The target is a nucleotidyltransferase domain-containing protein from the Asgard group: MSLDIDLTKINYSFLHKPLLIGGKAMEYYELRKAGNDIDFVISTEDYEGLKKKYPDPECHRDLFGDLGVMVEEFEIWKCICLFDYELLSENAIEKEEYLIISLEKLLFLKAIAMKEEKYHKDLRLIVQRILDNQYDDAKWKEKYLKK

The starting antibody Fv, numbered sequentially along VH and VL: VH: EVQLQESGPSLVKPSQTLSLTCSVTGDTDRVGVLSWIRKFPGNKLEYMGYIFDDGSTYYHPSLKSRISITRDTSKNQHYLQLSSVTTEDTATYYCANLAYGYWGEGTLVTVSA VL: DIVLTQSPATLSVTPGDSVSLSCRASQSVFKDLHWYQQKSHESPRLLIKYKSLLMSGIPSRFSGSGSGTDFTLSINSVETEDFGMYFCQQADSNPRTFGGGTKLEIK

Every structure and binding effect described here is a computational prediction, not a measurement.

The first variant, VL D32E + D92E, is expected to reduce affinity relative to the start. Both swaps lengthen an acidic side chain by a methylene. Position 32, in CDR-L1, still lies against target Y28 and hydrogen-bonds to it, the backbone at 92, in CDR-L3, still bonds to target S2, and both keep their salt bridges to target K95. Only the contact of VL N94 with target S2 disappears, so the contacts explain little. The start remains the best design so far.

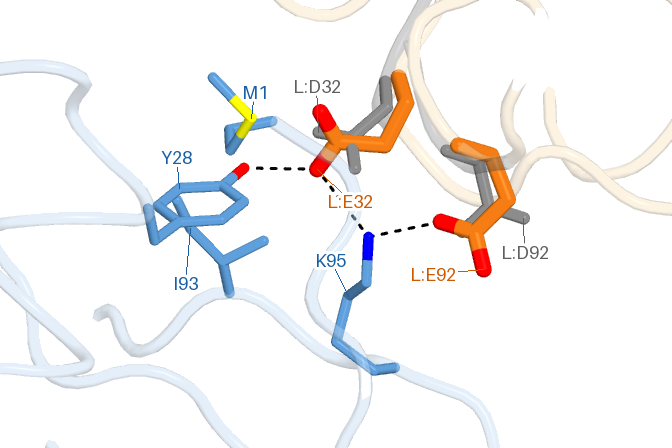
VL D32E + D92E, with old side chains in gray, new ones in orange and target M1, Y28, I93 and K95 in blue. Here and below, any dashes link polar atoms that lie close in one sampled model; a bond that most other predictions lack is treated as absent in the text.

VH V33L + VL S56H leaves predicted affinity about the same. In CDR-H1, leucine touches target M1 and E30 just as valine does. In CDR-L2, histidine keeps serine's contacts with target Y135 and the D136 backbone, and extends to target Q134. The wider contact brings no net gain, and neither swap is kept.

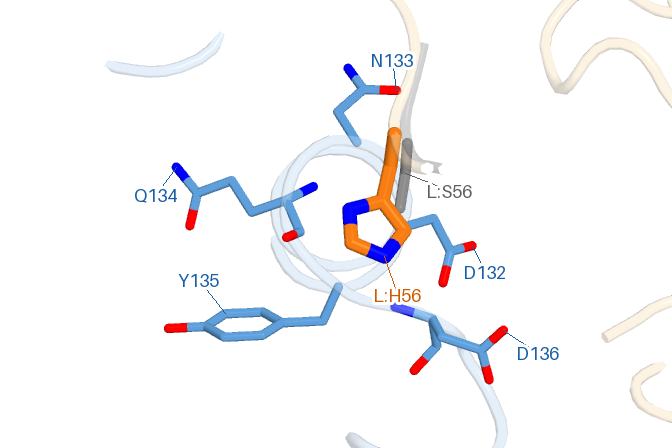
VL S56H beside target Q134, Y135 and D136.

For VL F30L + D32E, the predicted effect is strongly negative. In CDR-L1, leucine still meets target K95 and E96, but a branched side chain may cover them less well than a flat ring. VL E32 keeps the aspartate's contacts and adds a hydrogen bond to the target M1 backbone, while VL Y50 loses touch with target Y28. Either swap could contribute to the drop, and both are discarded.

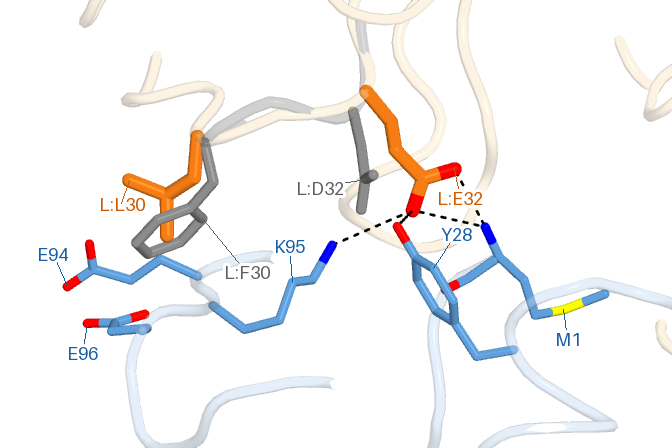
VL F30L + D32E with target M1, Y28, K95 and E96.

The variant VH D53S + VL F30I is far less likely to bind, by the model, and is set aside. Serine in CDR-H2 gives up the aspartate's contact with target R32. Isoleucine stays against target K95 and E96, but contacts shift elsewhere: VL Y50 leaves target Y28 and VH V33 leaves target M1, while VH S56 reaches target K33. A large loss again accompanies removal of the VL F30 ring, suggesting that its shape matters.

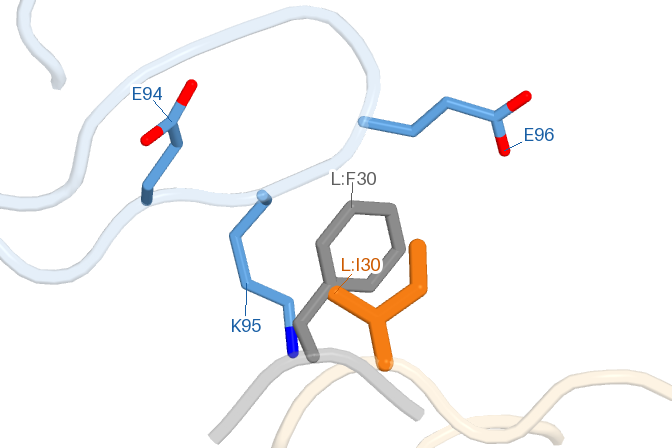
VL F30I next to target E94, K95 and E96.

VH F52W + D54E is expected to enhance affinity. In CDR-H2, F52 sits among target M1, E27, R32 and K33, and tryptophan keeps these neighbours while also reaching target E30. The larger indole plausibly covers more of the methionine and the aliphatic stems of the charged residues. VH E54 rests against target K33, as the aspartate does. The contacts point toward tryptophan, though the two effects are not separated. Both swaps are carried forward in the best design so far.

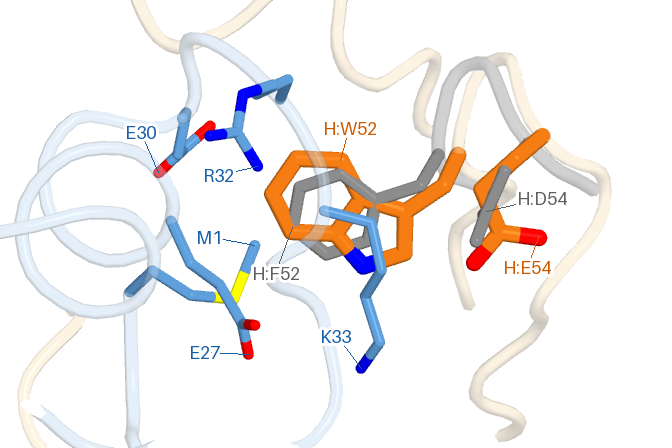
VH F52W + D54E among target M1, E27, E30, R32 and K33.

With VH W52Y + VL D32W, predicted affinity falls sharply. The model cannot place this variant reliably, so there are no new contacts to read. Tyrosine offers less surface than the indole it replaces, and tryptophan at VL 32 removes the charge that pairs with target K95 while adding bulk beside target Y28. Either could unsettle the interface, and neither is kept.

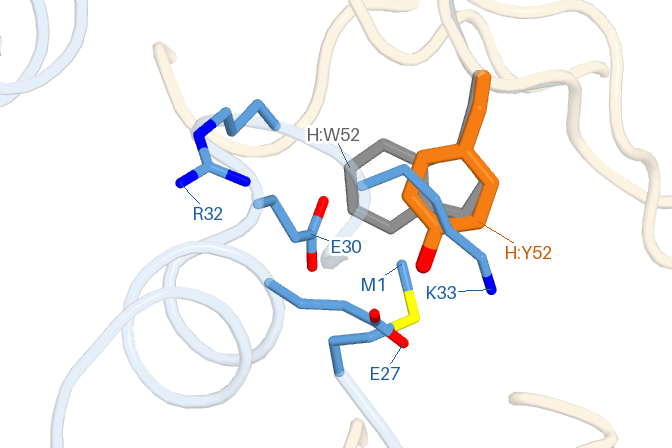
VH W52Y laid onto the earlier design's pose, with target M1, E27, E30, R32 and K33.

The predicted effect of VL D32E + S93N is negative, and the pair is dropped. Position 93, in CDR-L3, only grazes target S2 as either residue. VL E32 retains its bonds to target Y28 and K95, but VL Y50 comes away from Y28. All three variants containing D32E fare worse, which suggests that the shorter acid fits this site better even when the same bonds form.

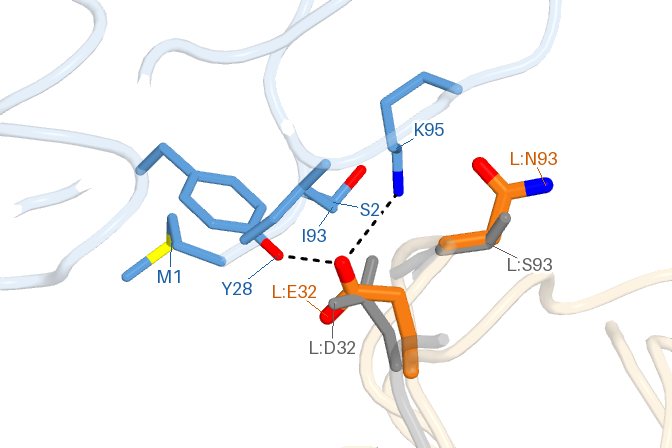
VL D32E + S93N with target S2, Y28 and K95.

VH D27I + VL S56D makes little difference to expected affinity. Isoleucine in CDR-H1 gives up a salt bridge to target K141 and only brushes target D132. VL S56, which in the best design so far hydrogen-bonds to target D136 and the Y135 backbone, becomes an aspartate with only glancing contacts. VH E1 and R30 also let go of target D137. These polar links seem to contribute little on balance. The swaps are not retained.

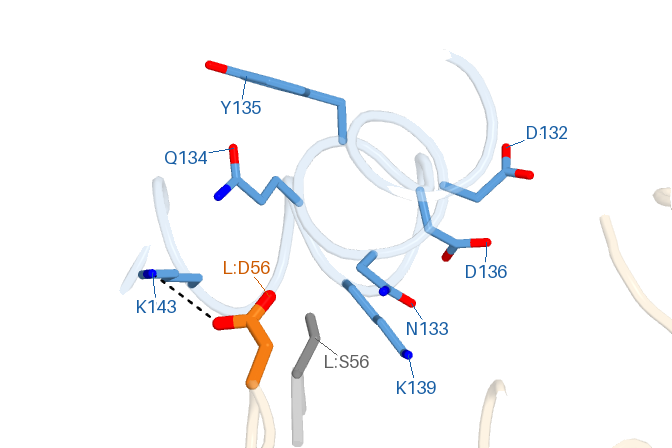
VL S56D near target N133, Q134, Y135, D136 and K139.

By the model, VH D29E + VL K31I is more likely to bind, and it becomes the best design so far. In CDR-H1, D29 by now only skims target L125, whereas the longer glutamate forms a salt bridge with target R124. In CDR-L1, isoleucine replaces lysine against target I93, giving that residue a nonpolar partner and removing a positive charge from a loop that faces target K95. Either change could account for the gain, which comes despite the loss of the bridge between VH D27 and target K141.

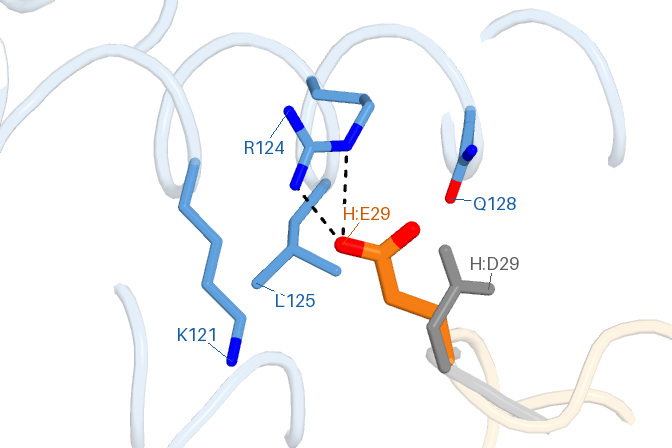
VH D29E beside target K121, R124, L125 and Q128.

VH S56R + L98R is expected to reduce affinity. In CDR-H2, a serine that hardly reaches target K33 becomes an arginine lying against it, bringing positive charges together. In CDR-H3, arginine turns leucine's marginal contact with target E30 into a salt bridge, while VH A99 loses its contact there. Repulsion at target K33, or the cost of accommodating arginine at VH 98, may outweigh the new bridge. Neither swap goes forward.

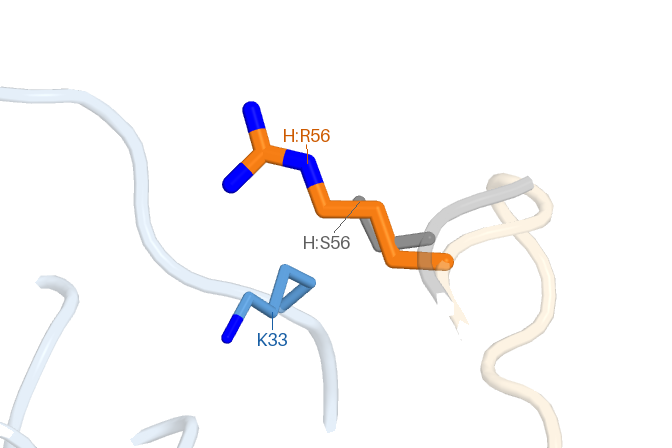
VH S56R and target K33.

For VH E29D + E54Q, the predicted effect is neutral, so the best design so far stands. Returning to aspartate removes the salt bridge to target R124, and glutamine leans on target K33 as glutamate does. Unless the swaps offset each other, neither that bridge nor the charge at VH 54 matters much. This hints that VL K31I contributes to the earlier gain, without isolating it.

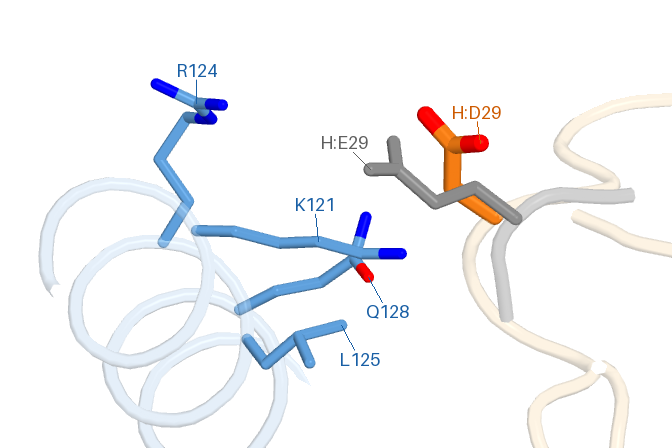
VH E29D beside target K121, R124, L125 and Q128.

VH R30I + VL N94L is about as likely to bind as the best design so far, by the model. In CDR-H1, arginine forms salt bridges with target D132 and D137 but sits near the positive target K141. Isoleucine trades all this for packing against target L125 and Q128. Leucine in CDR-L3 makes fuller contact with target S2, and VH Y100 loses its hydrogen bond to target R129. Gains and losses may cancel, and the pair is not adopted.

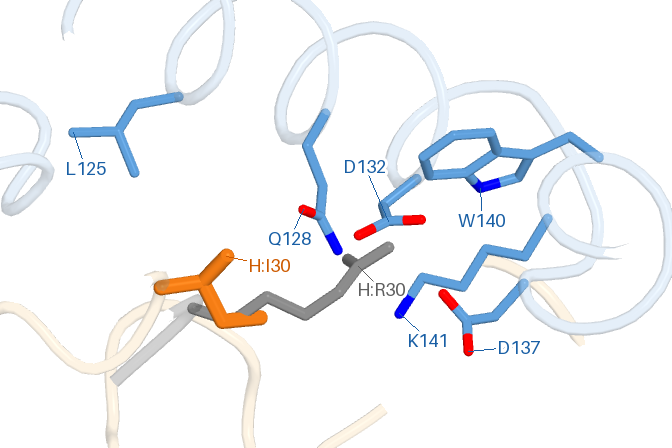
VH R30I among target L125, Q128, D132, D137 and K141.

VH W52D + VL D32M has a strongly negative predicted effect and is discarded. No dependable binding arrangement emerges, so any explanation rests on the old contacts. Aspartate replaces a broad ring with a small negative group near target E27 and E30. Methionine cannot reproduce the salt bridge to target K95 and is a poor hydrogen-bond partner for target Y28. As with VH W52Y + VL D32W, the two positions share the suspicion.

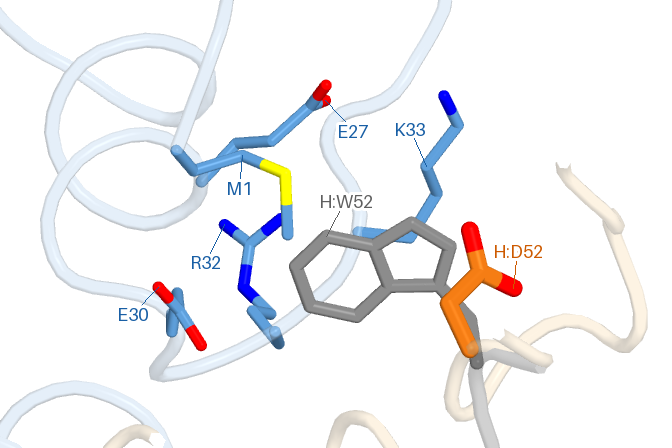
VH W52D laid onto the earlier design's pose, with target M1, E27, E30, R32 and K33.

The model expects VH L98I + VL A91S to enhance affinity, and both swaps join the best design so far. Isoleucine, branched closer to the backbone, settles against target E30, which leucine scarcely reaches. Serine in CDR-L3 preserves alanine's backbone-to-backbone hydrogen bond with target S2. Elsewhere, framework residue VL K49 gains a salt bridge to target E30 and VH Y100 a hydrogen bond to target D132, while VH E29 parts from target R124 and VH A99 from target E30. The benefit may come from a small reseating of the interface, and cannot be assigned to either swap.

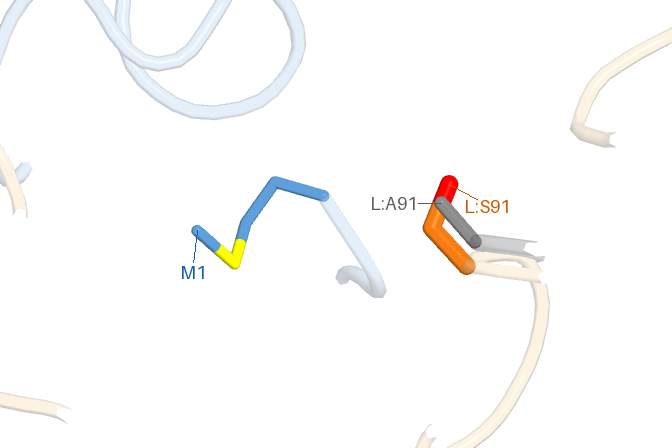
VL A91S near target M1.

VH S56G + VL F30L is expected to reduce affinity greatly, and is not kept. VH S56 now rests against target K33, and glycine removes that contact while possibly loosening CDR-H2. Leucine at VL 30 still meets target K95 but no longer E96. Every replacement of VL F30 comes with a large predicted loss, each with a different partner swap, making the missing ring the likeliest common cause.

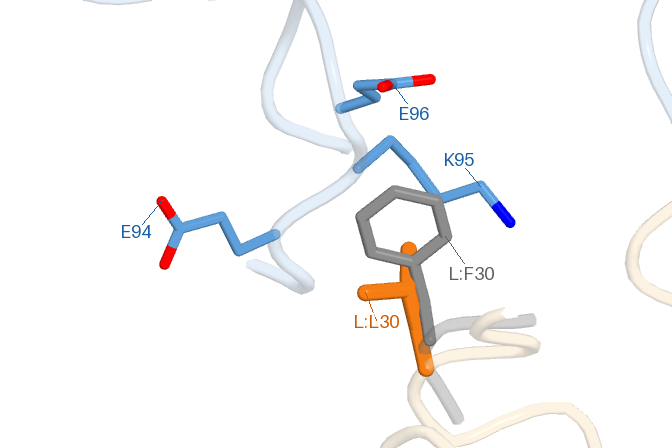
VL F30L next to target E94, K95 and E96.

The predicted effect of VH S56R + I98F is negative, so the best design so far is unchanged. Arginine again puts a positive charge against target K33. Phenylalanine keeps contact with target E30, but VL K49 loses its bridge to that residue and VH Y100 its hydrogen bond to target D132. The ring may be too bulky for that arrangement, although charge repulsion could explain both variants containing VH S56R.

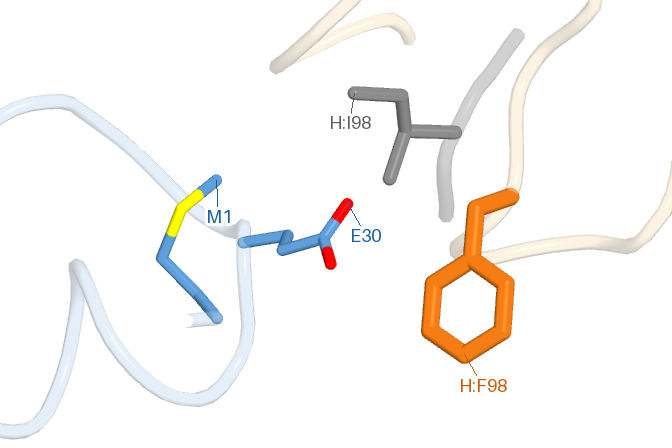
VH I98F with target M1 and E30.

The best design overall carries VH D29E + F52W + D54E + L98I and VL K31I + A91S. By the model, it is far more likely to bind than the start, and its interface is predicted with confidence.

Its sequence is: VH: EVQLQESGPSLVKPSQTLSLTCSVTGDTERVGVLSWIRKFPGNKLEYMGYIWDEGSTYYHPSLKSRISITRDTSKNQHYLQLSSVTTEDTATYYCANIAYGYWGEGTLVTVSA VL: DIVLTQSPATLSVTPGDSVSLSCRASQSVFIDLHWYQQKSHESPRLLIKYKSLLMSGIPSRFSGSGSGTDFTLSINSVETEDFGMYFCQQSDSNPRTFGGGTKLEIK

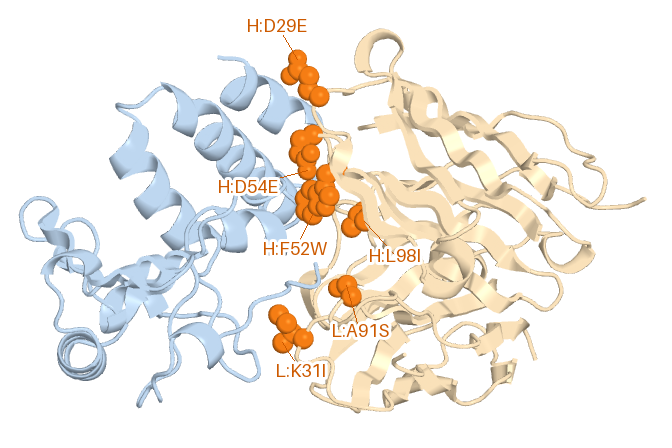
The whole final complex, with the target in pale blue, the binder in pale orange and side chains that differ from the start as orange spheres.

On this target, the predictions favor aromatic surfaces supported by closely fitted polar contacts, though the paired swaps leave each position's preference an inference. Over target M1 and the stretch from E27 to K33, they favor a large ring at VH 52, with tryptophan in the best design. Target E30 is met by isoleucine at VH 98 and by the positive VL K49 and R96. Around target Y28 and I93 to E96, the favored CDR-L1 has phenylalanine at VL 30, a nonpolar residue at 31 and the short acid aspartate at 32. Further support comes from VH Y50 on target M1, VL Y50 on target Y28 and VH Y100 on target R129 and D132, none of them varied, and from the VL 91 and 92 backbones at target S2.

The predictions disfavor aliphatic replacements for VL F30, longer or uncharged residues at VL 32, and arginine at VH 56 beside target K33. Variants with tyrosine or aspartate at VH 52, or arginine or phenylalanine at VH 98, also fare worse, although their partner swaps may be responsible. VH 27, 30 and 54 and VL 56 appear more tolerant. An added salt bridge or hydrogen bond does not by itself signal higher predicted affinity, and the fit of the central side chains seems to count for more.